# Side-chain substitutions in a minibinder designed against PriB

The target is PriB from Vibrio vulnificus, a protein that helps restart stalled DNA replication.

Target sequence: MTNRMELSGTVVKDPIRSQSPAGISHCRFWLEHRSVVVEADLPRQVFCRMPVVVSGKGSQDITQQIVLGSNIKVSGFVAYQTGRNGVGKLVLHADDIIHI

The site is a surface of β-strands and adjoining loops that mixes aromatic, polar and positively charged side chains. The design is an 80-residue minibinder.

Starting sequence: GIITVWKGEFDDEPEWYVELPNGALLDIFDADENAKERAKEAIYDYLERNGLKATTDIDELIEKFAKGEVDSVTIEVEEN

The two are predicted to dock like this:
Amino acid sequence: MTNRMELSGTVVKDPIRSQSPAGISHCRFWLEHRSVVVEADLPRQVFCRMPVVVSGKGSQDITQQIVLGSNIKVSGFVAYQTGRNGVGKLVLHADDIIHI
Amino acid sequence: GIITVWKGEFDDEPEWYVELPNGALLDIFDADENAKERAKEAIYDYLERNGLKATTDIDELIEKFAKGEVDSVTIEVEEN
Repeated sequence: MTNRMELSGTVVKDPIRSQSPAGISHCRFWLEHRSVVVEADLPRQVFCRMPVVVSGKGSQDITQQIVLGSNIKVSGFVAYQTGRNGVGKLVLHADDIIHI
Repeated sequence: GIITVWKGEFDDEPEWYVELPNGALLDIFDADENAKERAKEAIYDYLERNGLKATTDIDELIEKFAKGEVDSVTIEVEEN
């Protein structure tokens, strides 16, 4: 079974950095993607915003240079964040970030 | 090891986090009326799948956390 996602874009709000009660760092941010892709042989504009989380001992190192306006490529796995009335959203749990 | 549960915020919305001993997030939940049962379910499922047991009372700790009596809880775990 495979769960791996890659998305590039721009950070569109200030990242939220926090430390858990156990002292583990976490960083959350919105990644906005805009591109033109080919779908059924025609160009199509694509727009999305993906909530991203980076967690664990290495999270501070790989996120320390991310700020509002950063252009990055993010890789990780997706999981559901379940919300009210069973309506959820995907969250990208990232383990790799490349500045573009 | 310890599993930590605490309350955070993202995009002005309250959330619950369940953190594993290695610092990875097992789950993130919106802080709604179902968050208590979802957090318990996620923790129990994780323990079963990994051959672990809690040495603290999960139900009691999560209940206090959900009521706001504490801002975070730590659940101690060990191998079965």

All structures and binding outcomes below come from computation, and none has been measured in an experiment.

In the starting model, binder Thr4, Trp6 and Ser72 gather around target Pro21, and binder Glu19 hydrogen-bonds to target Ser20 and His26. Binder Phe10 rests against target Arg28, Phe29, Trp30 and Pro51, while binder Asp11 and Glu15 pair with target Lys13 and Arg28, respectively. The binder's third strand and the following loop run along target Gln81 to Arg84. Each mutant is built on and compared with the parent sequence, the best binder at that point.

## 1. Asp11→Gln + Ile28→Tyr

The call for Asp11→Gln + Ile28→Tyr is that predicted binding is sharply down. In the parent, loop residue Asp11 forms a salt bridge with target Lys13 and touches target Trp30, while Ile28 in the third strand lies against target Gln81. The mutant cannot be placed reliably on the target. The lost charge or the bulkier ring could be responsible.

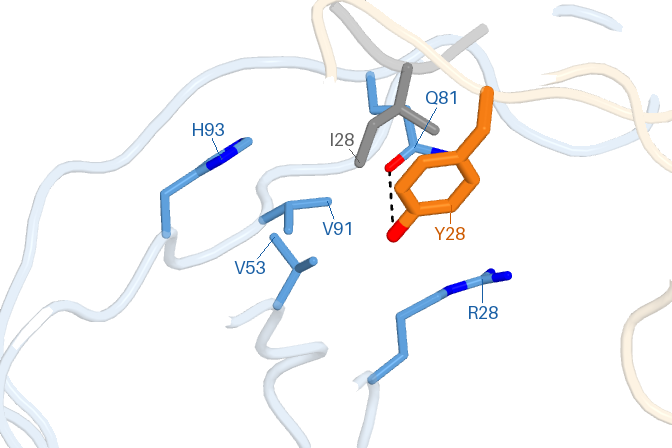
Ile28→Tyr is shown near target Arg28, Gln81 and His93, with the old side chain gray, the new one orange and target residues blue. Only one of the repeated predictions is pictured each time, with dashes for its possible hydrogen bonds; the text follows the consensus of the predictions, so the two can differ.

## 2. Asn34→Asp + Thr74→Ser

Here Asn34→Asp + Thr74→Ser raises predicted binding, and the mutant becomes the parent sequence. Neither position 34 in the first helix nor position 74 in the fifth strand holds a stable target contact before or after. Added negative charge may suit this basic site, but the contacts do not explain the gain.

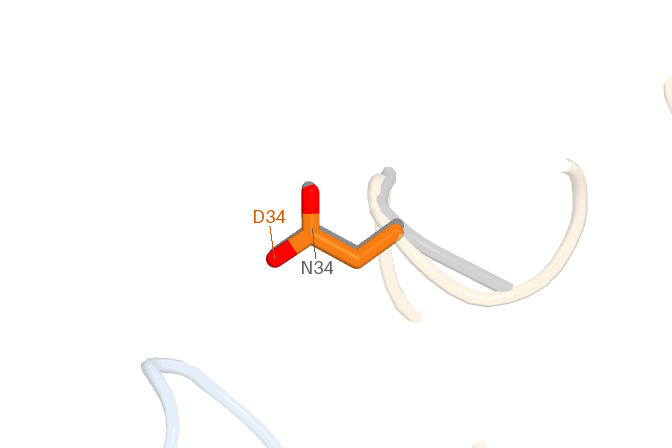
Asn34→Asp is shown with no target residue close enough to draw.

## 3. Arg38→Glu + Ile43→Leu

Introducing Arg38→Glu + Ile43→Leu is predicted to raise binding slightly, and both substitutions are kept. Both lie in the first helix, where residue 38 touches target Thr82 as either arginine or glutamate and residue 43 stays off the interface. The charge reversal may ease repulsion from target Arg84, although its effect cannot be separated from that of the leucine.

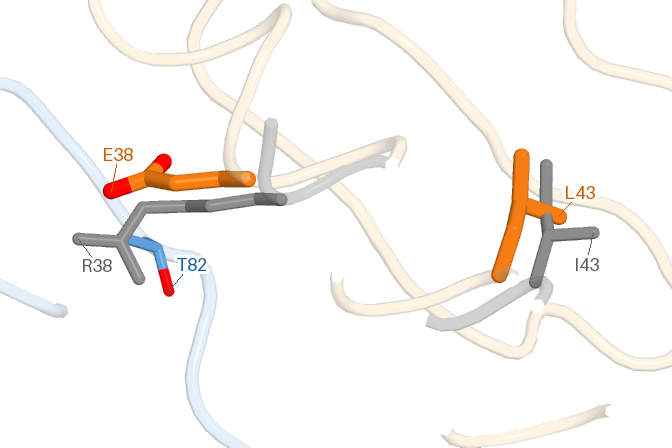
Arg38→Glu + Ile43→Leu is shown with target Thr82.

## 4. Asp11→Glu + Leu25→Gln

For Asp11→Glu + Leu25→Gln, computed binding is far down. Binder Glu11 keeps the salt bridge to target Lys13 and adds a hydrogen bond to target Trp30. Loop residue 25 still lies against target His26 and now hydrogen-bonds to it. These new bonds may fail to repay the cost of ordering a longer acid or burying a polar amide in place of leucine.

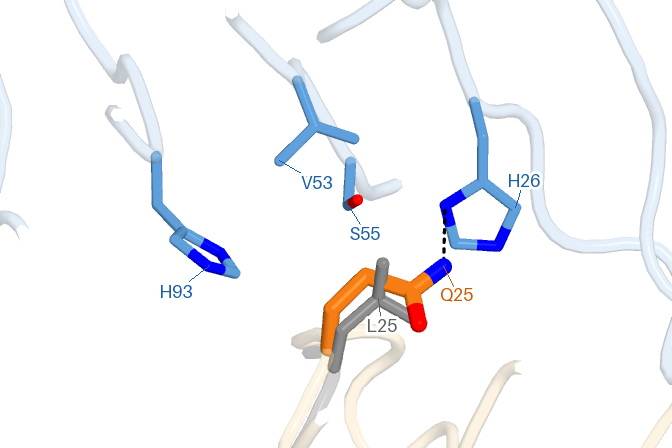
Leu25→Gln is shown with target His26, Val53, Ser55 and His93.

## 5. Ala24→Ser

Here Ala24→Ser raises modelled binding slightly and joins the parent sequence. This loop position has no lasting target contact with either side chain. The hydroxyl may favor the local loop shape or its solvation, but no interface contact accounts for the improvement.

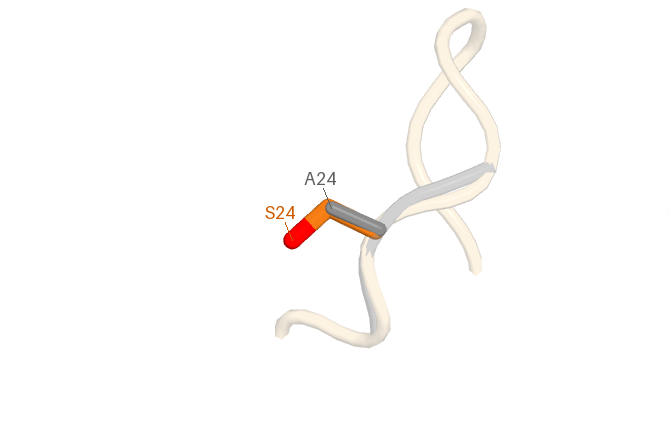
Ala24→Ser is shown with no target residue within drawing range.

## 6. Leu20→Ala + Asp27→His

Introducing Leu20→Ala + Asp27→His is expected to leave binding about the same, so the parent stands. Binder loop residue 20 stays off the target. In the third strand, His27 makes a hydrogen bond to target Thr82 that aspartate lacks. Losses elsewhere may offset it, since binder Tyr17 and Asp32 no longer pack against target Arg28 and Arg84, respectively.

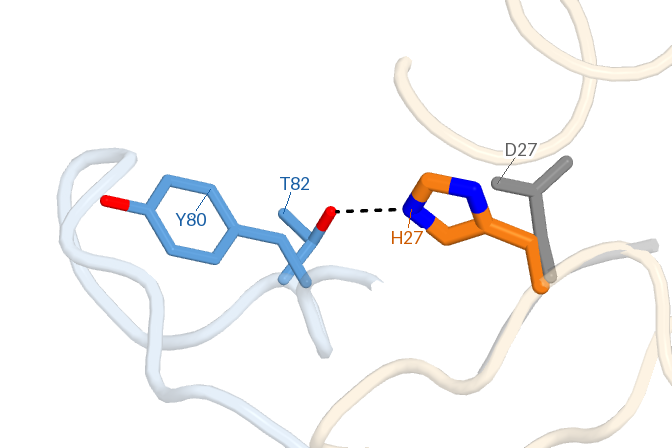
Asp27→His is shown beside target Tyr80 and Thr82.

## 7. Leu20→Gly + Leu25→Ile + Glu41→Lys

The prediction for Leu20→Gly + Leu25→Ile + Glu41→Lys is that binding is down. Binder Ile25 retains leucine's contact with target His26 and also reaches target His93. Binder positions 20 and 41, in a loop and the first helix, have no stable target contact in either sequence. The cause may therefore be indirect, such as a loop loosened by glycine.

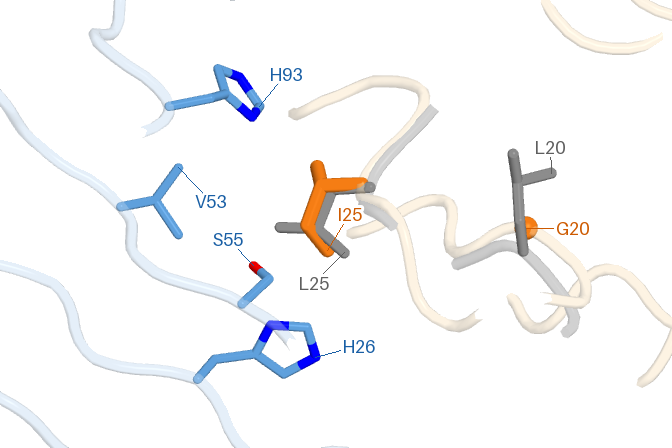
Leu25→Ile and Leu20→Gly are shown with target His26, Val53, Ser55 and His93.

## 8. Leu25→Pro + Ile28→Val

Here Leu25→Pro + Ile28→Val greatly lowers predicted binding. The parent side chains rest on target His26 and Gln81, respectively, whereas the mutant has no dependable bound arrangement. Proline may distort the loop leading into the third strand, and valine offers less packing surface, but neither effect is isolated.

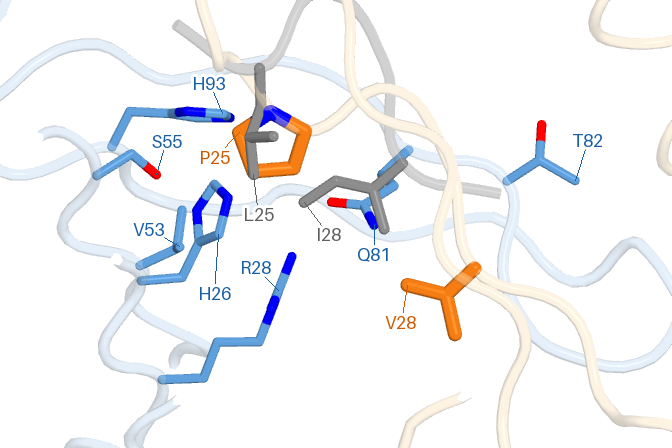
Leu25→Pro + Ile28→Val is shown with target residues including His26, Arg28 and Gln81.

## 9. Ile2→Thr

Introducing Ile2→Thr is predicted to leave binding essentially intact, and the parent is retained. Neither side chain at this first-strand position engages the target, which fits the neutral result. Elsewhere, binder Glu38 gains a hydrogen bond to the backbone of target Gly86, and binder Tyr17 loses its packing against target Arg28.

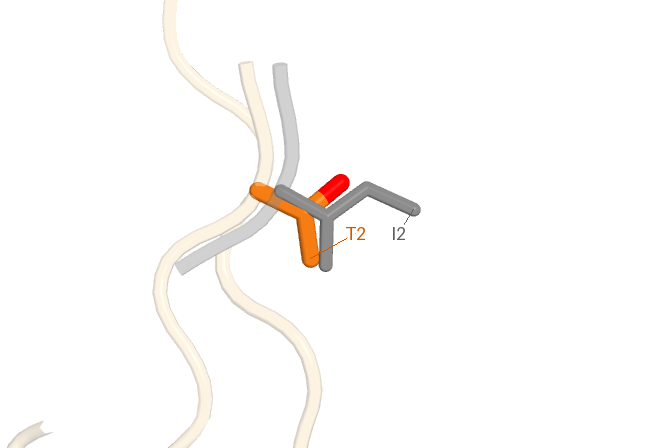
Ile2→Thr is shown with no target residue near enough to include.

## 10. Glu9→Trp + Glu19→Ile

For Glu9→Trp + Glu19→Ile, modelled binding is steeply down. First-strand residue 9 only grazes target Ile16 in either form. In the second strand, Glu19 hydrogen-bonds to target Ser20 and His26, whereas isoleucine cannot and merely brushes target Ile24 and His26. Binder Leu25 and Ser72 also lose their packing. Removal of the polar anchor is the likelier cause, although the tryptophan may contribute.

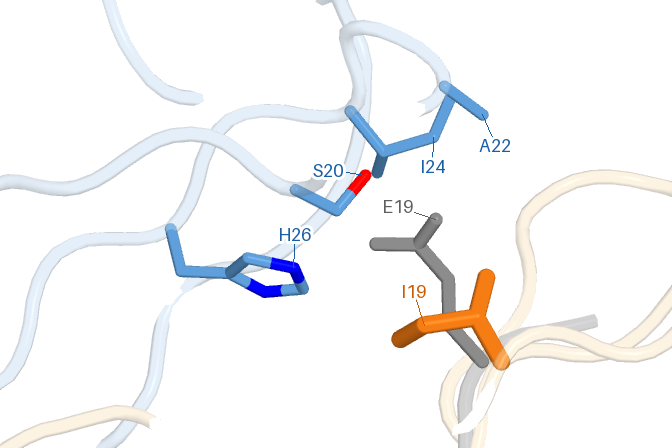
Glu19→Ile is shown with target Ser20, Ala22, Ile24 and His26.

## 11. Phe10→Tyr + Phe29→His + Asp30→Leu

Here Phe10→Tyr + Phe29→His + Asp30→Leu lowers computed binding by a wide margin. In the first strand, Tyr10 gains a hydrogen bond to target Trp30 and contact with target Ile16, but leaves target Phe29 and Pro51. In the third strand, His29 keeps contact with target Thr82 and adds target Gly83.

Binder Leu30 preserves the backbone pairing with target Thr82 but loses aspartate's hydrogen bond to target Gln81, and binder Asp32 loses its bond to the target Arg84 backbone. Both the shifted ring and the weakened polar network are plausible causes.

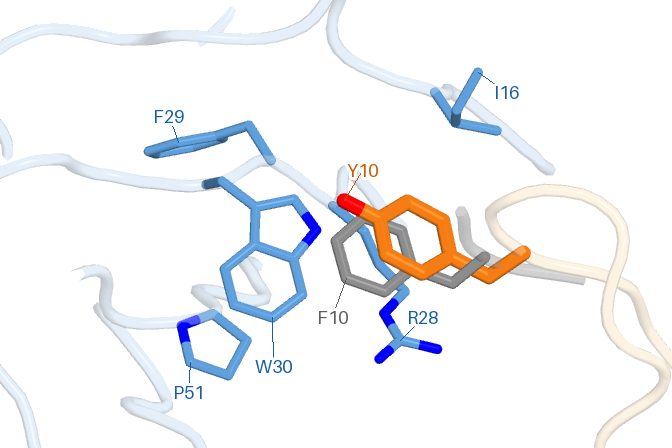
Phe10→Tyr is shown with target Ile16, Arg28, Phe29, Trp30 and Pro51.

## 12. Asp11→Gln + Glu15→Ser

Introducing Asp11→Gln + Glu15→Ser is expected to lower binding severely. Loop residue 11 and second-strand residue 15 lose their salt bridges to target Lys13 and Arg28, and the binder settles into a different position. Its Gln11 now reaches target Pro51, Gln81 and Lys89, its Ser15 still bonds to target Gln81, and its Phe10 leaves target Phe29 and Trp30. This suggests that the acids together help align the binder on the site.

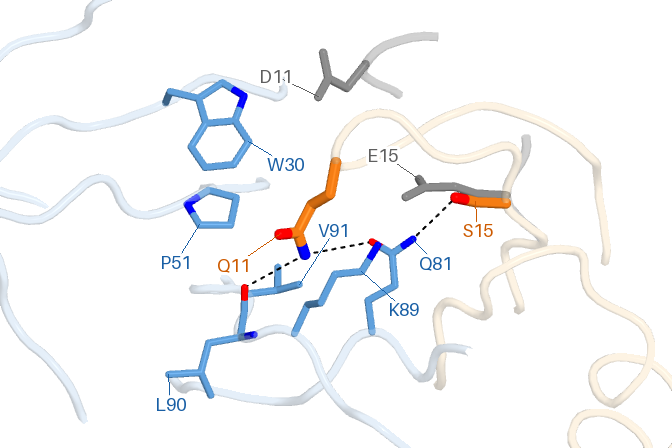
Asp11→Gln + Glu15→Ser is shown near target Trp30, Pro51, Gln81 and Lys89, with the old binder overlaid on the new pose.

## 13. Pro21→Ser

The call for Pro21→Ser is that predicted binding is roughly flat, and the parent is unchanged. Proline in this binder loop has no stable target contact, and serine only skims target Ile24. Binder Leu25 gains packing against target Ser55 while binder Asp32 loses it against target Arg84, shifts that may balance.

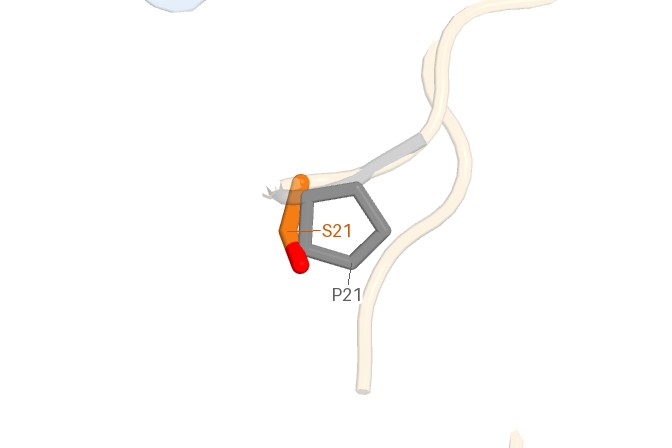
Binder Pro21→Ser is shown with no target residue close enough to draw.

## 14. Phe10→Tyr + Ile28→Asn

Here Phe10→Tyr + Ile28→Asn sharply lowers predicted binding. In the parent, Phe10 occupies the patch around target Trp30 and Ile28 lies against target Gln81. No trustworthy complex emerges for the mutant. Both substitutions add polarity to packing side chains, which may make them costlier to bury, but their individual effects remain unresolved.

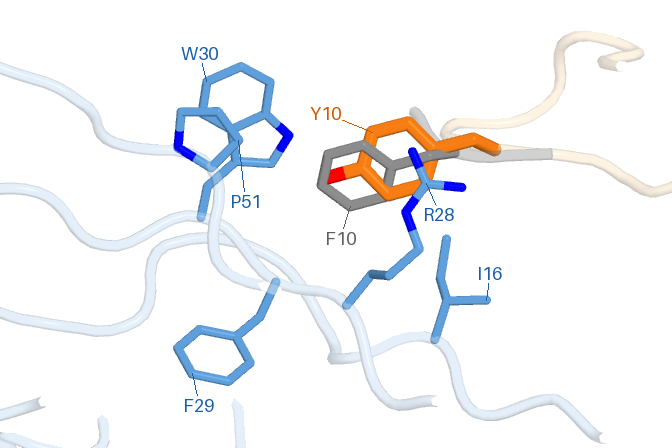
Phe10→Tyr is shown among target Ile16, Arg28, Phe29, Trp30 and Pro51.

## 15. Leu25→Ile + Glu41→Lys

Introducing Leu25→Ile + Glu41→Lys leaves modelled binding about level, and the pair is not adopted. Binder Ile25 again keeps contact with target His26 and adds target His93, while binder Lys41 stays off the interface. Mutant 7 differs only by Leu20→Gly, so its decline points to the glycine in this background. Alanine is tolerated there in mutant 6, suggesting that backbone flexibility matters more than side-chain size.

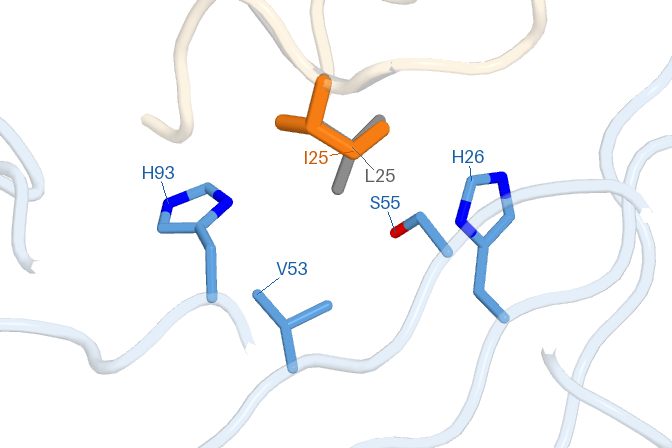
Leu25→Ile is shown with target His26, Val53, Ser55 and His93.

## 16. Ile2→Thr + Pro21→Ser + Asp27→His

For Ile2→Thr + Pro21→Ser + Asp27→His, computed binding is slightly up, and all three enter the parent sequence. None of the replaced side chains holds a target contact. Binder Ser21 lightly brushes target Ile24, while binder Thr2 and His27 make no lasting contact, so the histidine bond of mutant 6 does not recur. Each substitution has already appeared in a neutral mutant. Small effects may add up, but the contacts offer no clear explanation.

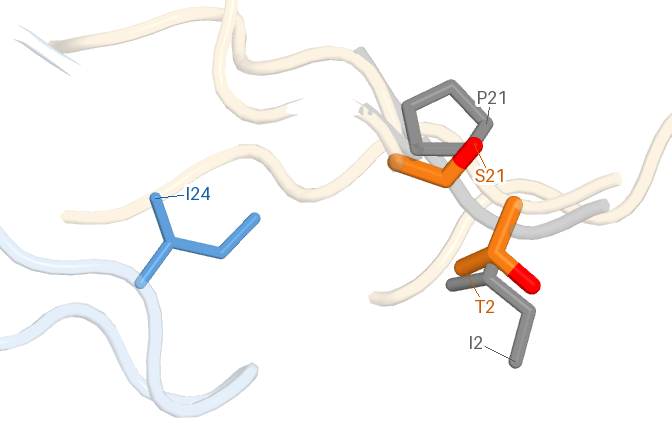
Binder Pro21→Ser and Ile2→Thr are shown with target Ile24.

## 17. Leu25→Asp + Glu38→Tyr

Here Leu25→Asp + Glu38→Tyr greatly lowers expected binding. Binder Leu25 lies against target His26 and Ser55, contacts that aspartate gives up. Binder Tyr38 packs more closely on target Thr82 than glutamate does and hydrogen-bonds to the backbone of target Asn85 and Gly86. As in mutant 4, new hydrogen bonds do not rescue a design with a polar residue at position 25, although removing the charge at position 38 may also matter.

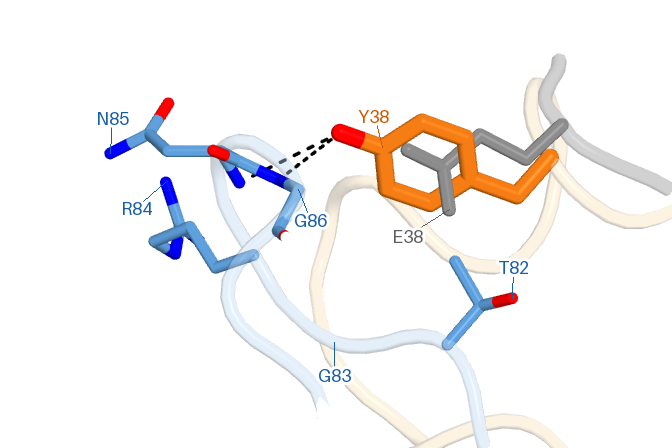
Glu38→Tyr is shown beside the target segment from Thr82 to Gly86.

## 18. Phe10→Leu + Ser72→Trp

Introducing Phe10→Leu + Ser72→Trp is predicted to lower binding. Binder Leu10 still touches target Arg28 and Trp30 but no longer reaches target Phe29. In the fifth strand, Trp72 contacts target Pro21 as serine does, gaining no partner for its bulk. Leucine may fill the aromatic patch less well than phenylalanine, though the tryptophan could share responsibility.

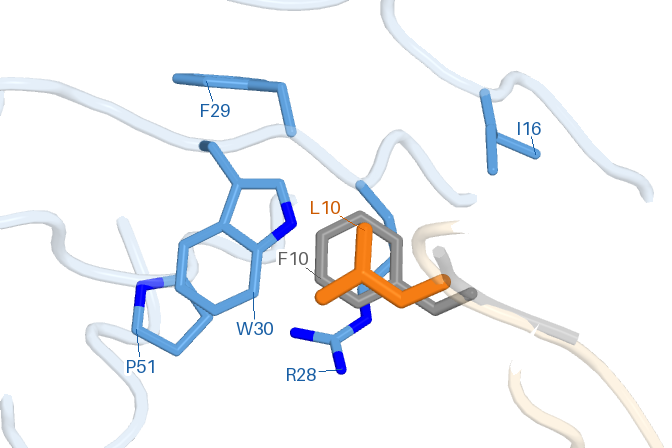
Phe10→Leu is shown with target Ile16, Arg28, Phe29, Trp30 and Pro51.

## The final design and the preferences of the site

Mutant 16 is the best design overall, with predicted binding far better than that of the starting sequence and a confidently modelled interface. It carries Ile2→Thr + Pro21→Ser + Ala24→Ser + Asp27→His + Asn34→Asp + Arg38→Glu + Ile43→Leu + Thr74→Ser.

Final sequence: GTITVWKGEFDDEPEWYVELSNGSLLHIFDADEDAKEEAKEALYDYLERNGLKATTDIDELIEKFAKGEVDSVSIEVEEN

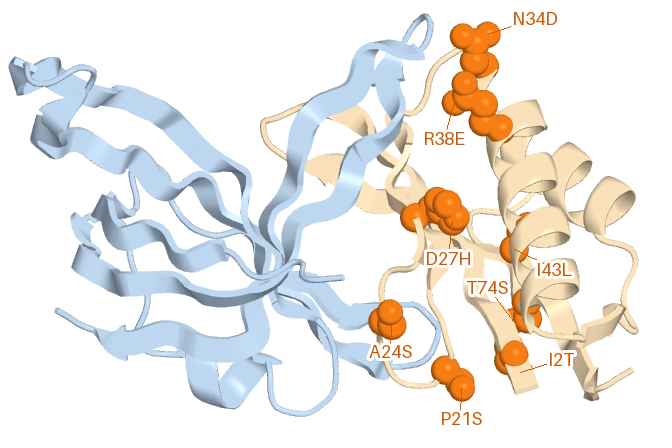
The final complex is shown with the target pale blue, the binder pale orange and side chains that differ from the start as orange spheres.

The predictions favor preserving the central contacts and adjusting positions at or beyond the rim, where all the retained substitutions lie. Most mutants combine substitutions, so preferences at single positions are inferences.

The favored binder has Asp11 and Glu15 facing target Lys13 and Arg28, and Glu19 accepting hydrogen bonds from target Ser20 and His26. Its third strand pairs with the backbone of target Thr82, supported by binder Asp30 and Asp32 bonding to target Gln81 and the target Arg84 backbone. For packing, the models favor phenylalanine at position 10 against target Arg28, Phe29 and Trp30, leucine or isoleucine at 25 against target His26, and isoleucine at 28 against target Gln81. Binder Thr4 and Trp6, which are never varied, cover target Pro21 together with binder Ser72.

The predictions argue against neutralizing the interface acids, placing polar side chains at binder positions 10, 25 or 28, and introducing glycine at 20 or proline at 25. They also suggest that an extra hydrogen bond is a poor trade for well-fitted nonpolar packing at this site.